Interviewer: The binder covers a mostly helical surface of a DUF3243 domain-containing protein from Bacillales, where hydrophobic side chains lie among lysines. The target sequence is: MDQFKNQIENQMQDYDNEEKDQILENFNRFKQFLSHKVDKGEKMGMSEEQLAKGAEMVANYLMKHEEPRNREEHLLQQLWKVADKEQQHTLAHLLVRLVQQ

The starting nanobody, numbered sequentially along its chain, is: EVQLVESGGGLVQPGGSLRLSCAASGVTFSNTLSGWFRQAPGKGREFVATHGTFYGDGRTNYADSVKGRFTISRDNAGNSVYLQMNSLRAEDTAVYYCLFVEIDSFGFVSDYDYWGQGTQVTVSS

Predicted structure:
């Protein structure tokens, strides 16, 4: 345990601020797209359930037609791939709530 | 091309009722969100009620302030939308605007929205 913890901490020290910024910037593009759709739908009275169905459709499209551009999108793809429909729907609700922050 | 014409506004006493109508031309209501917003003097437009035909689902949504008092409906052809307003209060006084917006293939509202000219509703003793 202690050797494994020390190895992880050493690997984290190798990441510089520029790499961290690039990772966040790429994920920010995805968030901006979804945020715009969620915000407009919310102002038009769409419920979180309706917004989550839209987010689910976007995620399905991205899984089929878009290469991941950052680690966050890759993680989302991997989670989406192993999730069943109910779990995907839950993830879509979380994505809606994430961009409403 | 697209025209939305509201009617049915007027002056009514508190506790009264009004029925607003919105006639649409130049548009079909397939895969659309239609509904009503209102604007009180000195305030921004606020959501009142929407009715969508998304994948054949006629889902309705209401602002909390009007739930149980207002009912939105559409005709079978989808060319008109109505707002039945019951138990009216002074705070319901506003210009009421009809809205039409297309729903995109992901199920979100598009950036193309159309608005009517508005109809005045005044609730006063």

How do they meet?

Designer: All structures and outcomes here are computed predictions, not laboratory measurements. In the binder's CDR3, F106 and F108 rest on hydrophobic helix faces, while D104, D111 and D113 pair with target K37 and K40. Framework and CDR2 residues cover the target's M44, G45 and Q50. This design is our initial baseline.

Interviewer: What happens with R59K/L99Y/F108I/S110T, spanning CDR2 and CDR3?

Designer: Predicted affinity decreases sharply, and the candidate has no reliable pose. In the baseline, F108 lies against target L34, K37, L51 and G54, and L99 against M44. Isoleucine may fill the ring's space poorly, but the changes can't be judged separately.

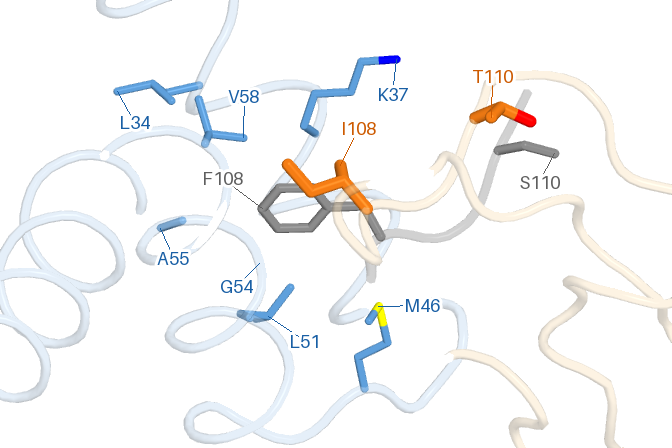
F108I and S110T near target L34, K37 and L51, with old side chains gray, new ones orange and target residues blue. The close-ups each come from a single predicted structure, whose polar contacts are dashed; a bond that most other predictions lack is treated as absent in the text.

Interviewer: And D104P/S110K, both in CDR3?

Designer: This is expected to hurt badly, leaving the binder's placement uncertain. Proline gives up D104's salt bridge to target K37. The lysine adds positive charge where S110 makes a backbone hydrogen bond to target K40, which could be repulsive.

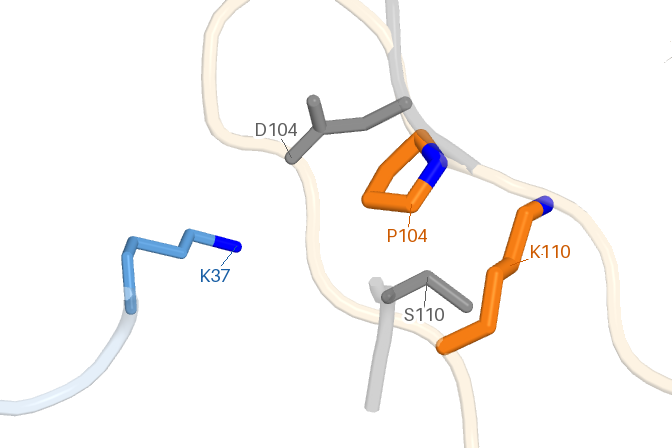
D104P and S110K laid onto the baseline pose, with target K37.

Interviewer: What about D104Y/S105I/S110H/D111L in the same loop?

Designer: It is a far poorer predicted binder, with no dependable complex. Losing the aspartates removes salt bridges to target K37 and K40, plus D111's hydrogen bond to H36. That seems likelier to matter than replacing S105, which only grazes target M57.

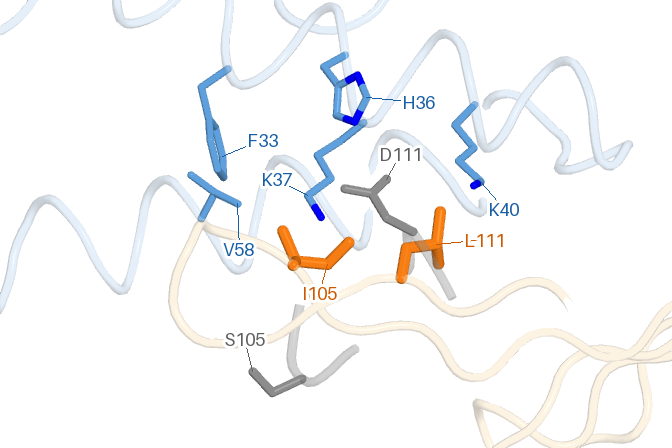
D111L and S105I laid onto the baseline pose, near target H36, K37 and K40.

Interviewer: How does Y55H/F108M/V109T/D111W fare, with a change in CDR2 and the rest in CDR3?

Designer: Predicted affinity falls steeply, and no clear pose emerges. Flexible methionine replaces the F108 ring, threonine puts a hydroxyl where V109 touches target K40 and M44, and tryptophan can't form D111's salt bridge. Any of these could contribute.

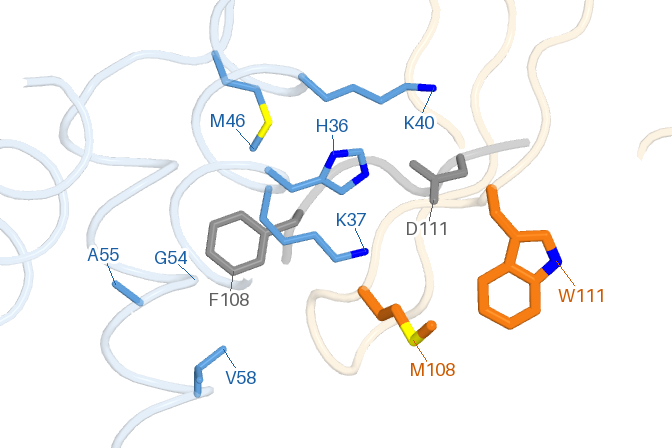
F108M and D111W laid onto the baseline pose, near target H36, K37, K40 and G54.

Interviewer: Take D104I/V109Y/S110P, all in CDR3.

Designer: These changes are expected to hurt greatly, and the pose becomes unreliable. Isoleucine can't pair with target K37. Tyrosine may crowd V109's place beside target K40 and M44, while proline may distort the backbone that bonds to K40.

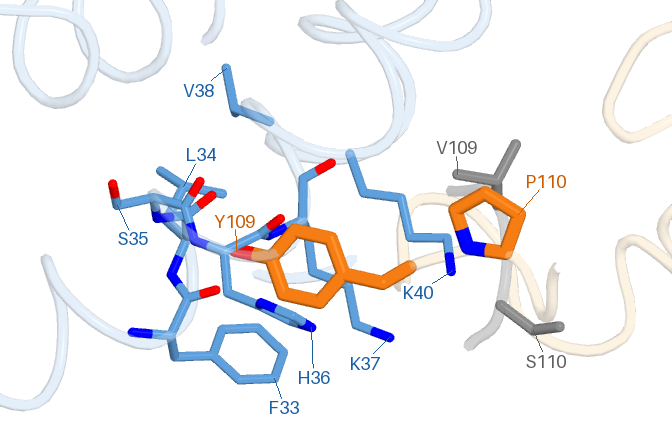
V109Y and S110P laid onto the baseline pose, near target H36, K37 and K40.

Interviewer: What does the CDR3 pair F108W/D111T do?

Designer: It makes a much poorer predicted binder, without a trustworthy pose. Tryptophan stays aromatic but may be too large for the space by target L51 and G54. Threonine also lacks the charge that pairs with target K40, so either could be responsible.

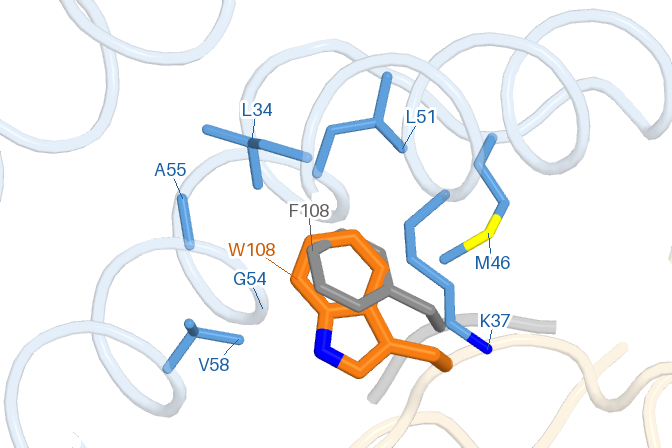
F108W laid onto the baseline pose, among target L34, K37, L51 and G54.

Interviewer: And S105R/F106Y/F108S, in that loop too?

Designer: Predicted affinity drops a long way, with no settled placement. Serine is too small to reproduce F108's packing. Tyrosine adds a hydroxyl where F106 meets target M57, V58 and Y61, and arginine brings positive charge to a lysine-rich surface. Their shares are unknown.

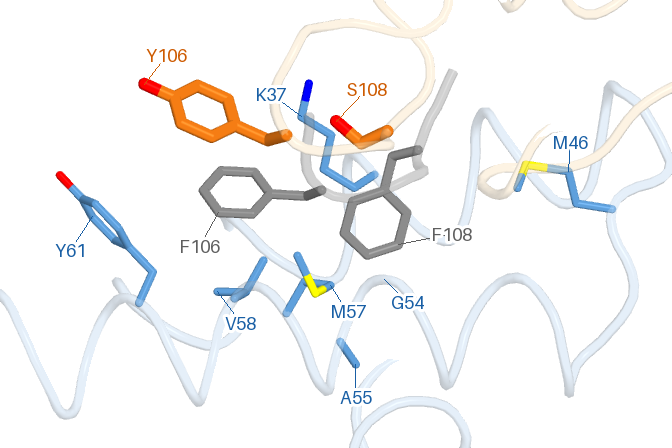
F106Y and F108S laid onto the baseline pose, near target G54, M57, V58 and Y61.

Interviewer: What about G52I/I103L/S105D/Y112L, across CDR2 and CDR3?

Designer: Predicted affinity increases, and this becomes the baseline. G52 has no stable contact, whereas isoleucine reaches target M46 and Q50. L103 and L112 make no lasting contact, and D105 still just brushes target M57. Binder F54 gains packing on M57, and binder T50 shifts its hydrogen bond from the M44 backbone to G45. The added hydrophobic contact plausibly helps, though it isn't isolated.

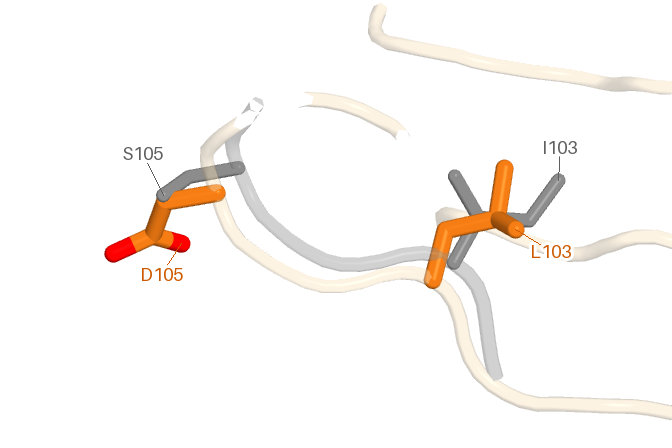
S105D and I103L, with no target residue close enough to draw.

Interviewer: How does I52A/D105E/V109P/S110L compare, in those same loops?

Designer: Predicted affinity is essentially unchanged, so the baseline stays. Alanine gives up most of I52's packing, and L110 loses the backbone bond to target K40. Proline, however, keeps V109's contacts and adds target G41 and M46. D111 trades its K40 salt bridge for hydrogen bonds to H36 and K40. Gains and losses may cancel.

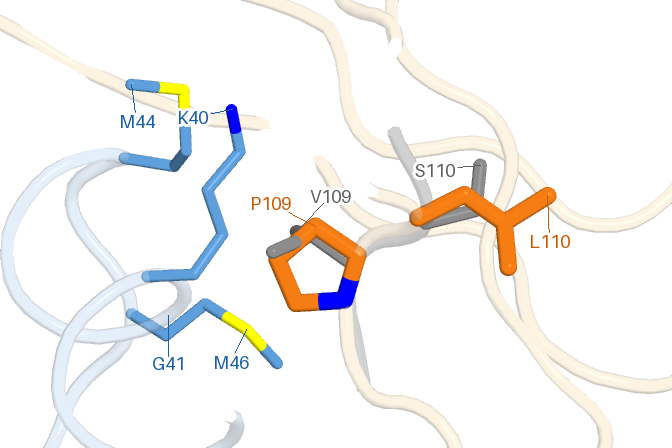
V109P and S110L beside target K40, G41, M44 and M46.

Interviewer: What of F106V/F108T/D113W in CDR3?

Designer: This is expected to hurt severely, and no convincing pose remains. Both rings give way to short, branched side chains, probably too small to cover target F33, L34, L51 and V58. Tryptophan also adds bulk where D113 now touches target M44.

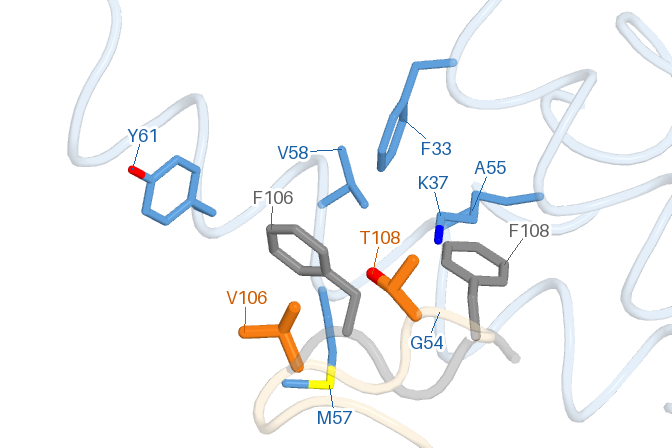
F106V and F108T laid onto the baseline pose, near target F33, G54, V58 and Y61.

Interviewer: And T50I/L99F/F106V, in CDR2 and CDR3?

Designer: It is a poorer predicted binder, though it keeps a pose. Binder I50 touches target G45 and M46 but can't make threonine's hydrogen bond. F99 meets target M44 as leucine does. V106 retains target M57 and V58 but loses F33 and Y61, suggesting that a ring's reach is useful.

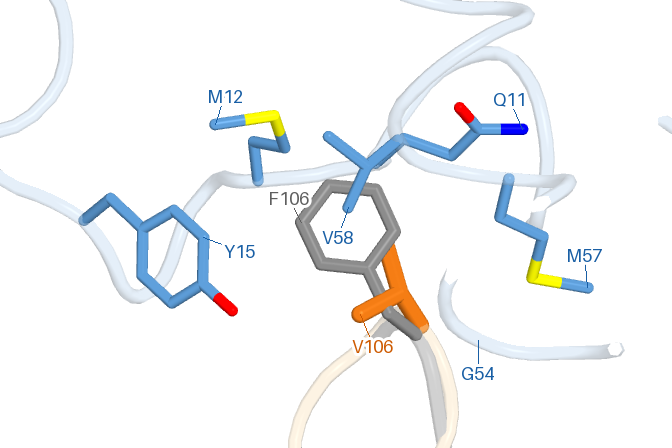
F106V with the old binder laid onto the new pose, near target G54, M57 and V58.

Interviewer: What happens with the CDR3 neighbours D105K/F106S?

Designer: Predicted affinity decreases. K105, like the aspartate, hardly reaches target M57. Serine exchanges F106's broad hydrophobic patch for a touch on target G54. F108 picks up target A55 and V58, but binder T50 loses its hold on G45. Lost ring packing is a plausible cause, although the charge reversal may contribute.

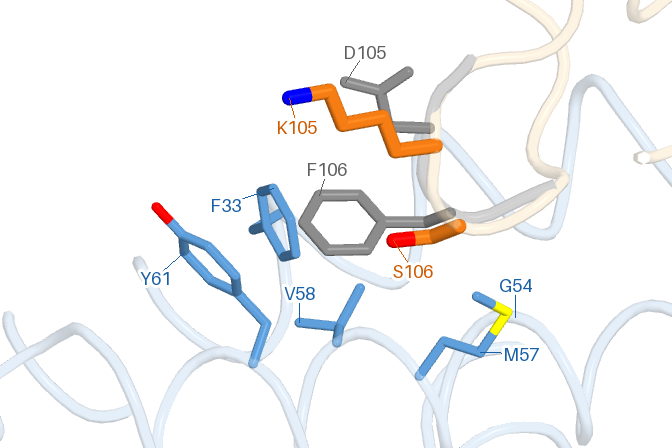
F106S and D105K near target F33, M57, V58 and Y61.

Interviewer: What about L33G/T50Y, in CDR1 and CDR2?

Designer: The pair is expected to hurt considerably, leaving no credible pose. Glycine removes binder L33's packing on target M44 and M46. Tyrosine probably can't fit where the small T50 bonds to the backbone of target G45.

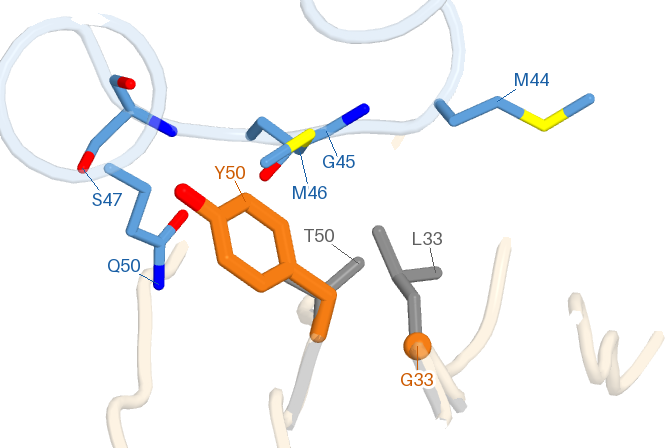
T50Y and L33G laid onto the baseline pose, near target M44, G45 and M46.

Interviewer: How does R59P/V101W/F108W do, across CDR2 and CDR3?

Designer: Predicted affinity decreases steeply, with the placement unresolved. Proline removes R59's like-charge contact with target K53 but may disturb the binder's strand. V101 only skims target M44, and enlarging both it and F108 could crowd the interface.

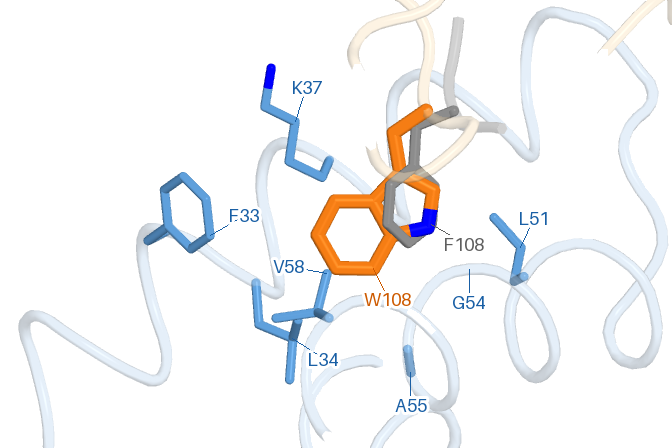
F108W among target F33, L34, K37, L51 and G54.

Interviewer: And F54S/G56T/V101S, also in CDR2 and CDR3?

Designer: This is a better predicted binder and is carried forward. None of the new side chains steadily touches the target, and binder F54's packing on M57 disappears. Elsewhere, binder D57 gains a salt bridge to target K53, while binder F47 and T50 regain contacts with M44. The benefit may be indirect, through loop positioning.

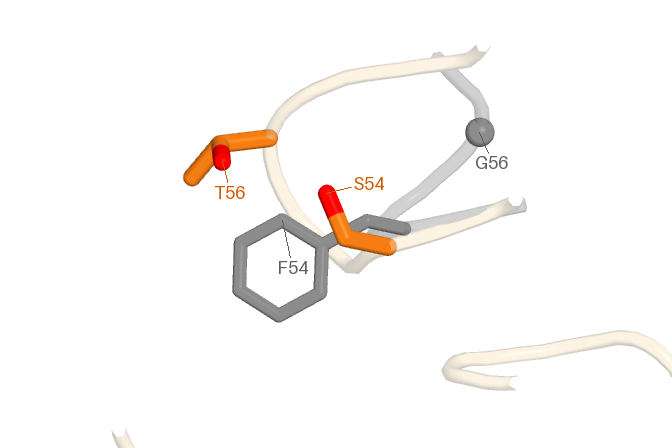
F54S and G56T with the old binder laid onto the new pose, and no target residue close enough to draw.

Interviewer: What does S34A/Y55D do, in CDR1 and CDR2?

Designer: It is expected to help, and becomes the baseline. Neither position holds a target contact before or after. Yet binder E102, D104 and S110 now meet target I8, Y15 and M12 respectively, while the D57 salt bridge goes. The interface extends toward the target's N-terminus, but the contacts don't explain how these changes bring that about.

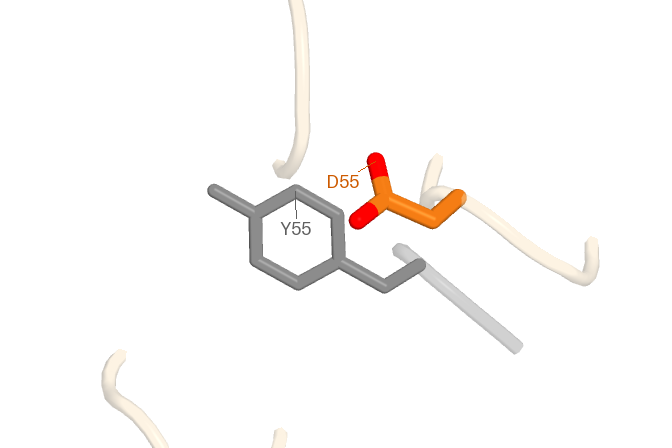
Y55D, with no target residue close enough to draw.

Interviewer: What about T28F/D105H/F108D/D111Y, in CDR1 and CDR3?

Designer: The candidate is a far poorer predicted binder, lacking a reliable pose. T28 only grazes target K5, but D105 now pairs with target K20, and D111 bonds to Y15, H36 and K40. Both charges vanish, while aspartate at 108 puts a charge into a largely hydrophobic site. Each seems costly.

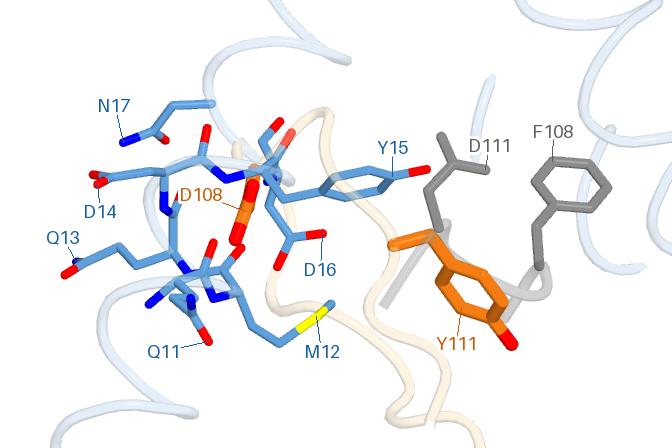
F108D and D111Y laid onto the baseline pose, near target M12, Y15 and D16.

Interviewer: Which design comes out best overall?

Designer: The one carrying S34A/G52I/F54S/Y55D/G56T/V101S/I103L/S105D/Y112L. It is a far better predicted binder than the start, with a confidently modelled interface. Its sequence is: EVQLVESGGGLVQPGGSLRLSCAASGVTFSNTLAGWFRQAPGKGREFVATHITSDTDGRTNYADSVKGRFTISRDNAGNSVYLQMNSLRAEDTAVYYCLFSELDDFGFVSDLDYWGQGTQVTVSS

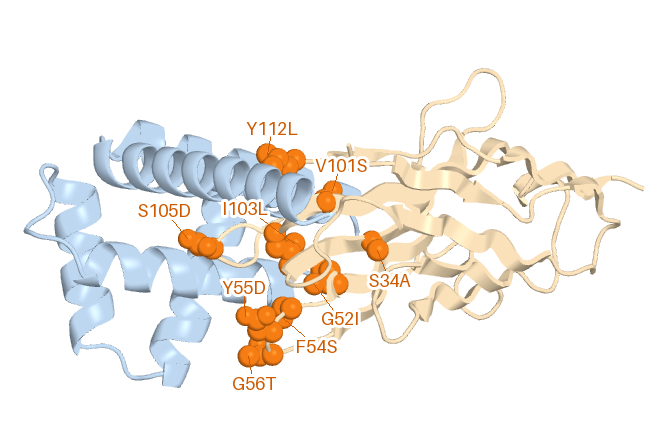
The final complex, with the target pale blue, the binder pale orange and side chains that differ from the start as orange spheres.

Interviewer: So what does this target want from a binder?

Designer: The predictions favor phenylalanine at binder 106, against target F33, M57, V58 and Y61, and at 108, against F33, L34, K37, L51 and G54. Around these, they favor aspartates at 104, 105, 111 and 113, facing the target's K37, K20 and K40.

The target's M44 to M46 stretch suits hydrophobic cover from binder F37, F47, I52, L99 and V109, with a small hydrogen-bonding threonine at 50. In the final model, binder L112 also lies against target Q11, M12 and Y15.

They disfavor shrinking F106, replacing F108, removing the charge at 104 or 111, and adding bulk at 50. Positions with little direct contact appear to offer more room for improvement. Because every candidate combines changes, these preferences are inferences from patterns, and no single substitution is established as the cause.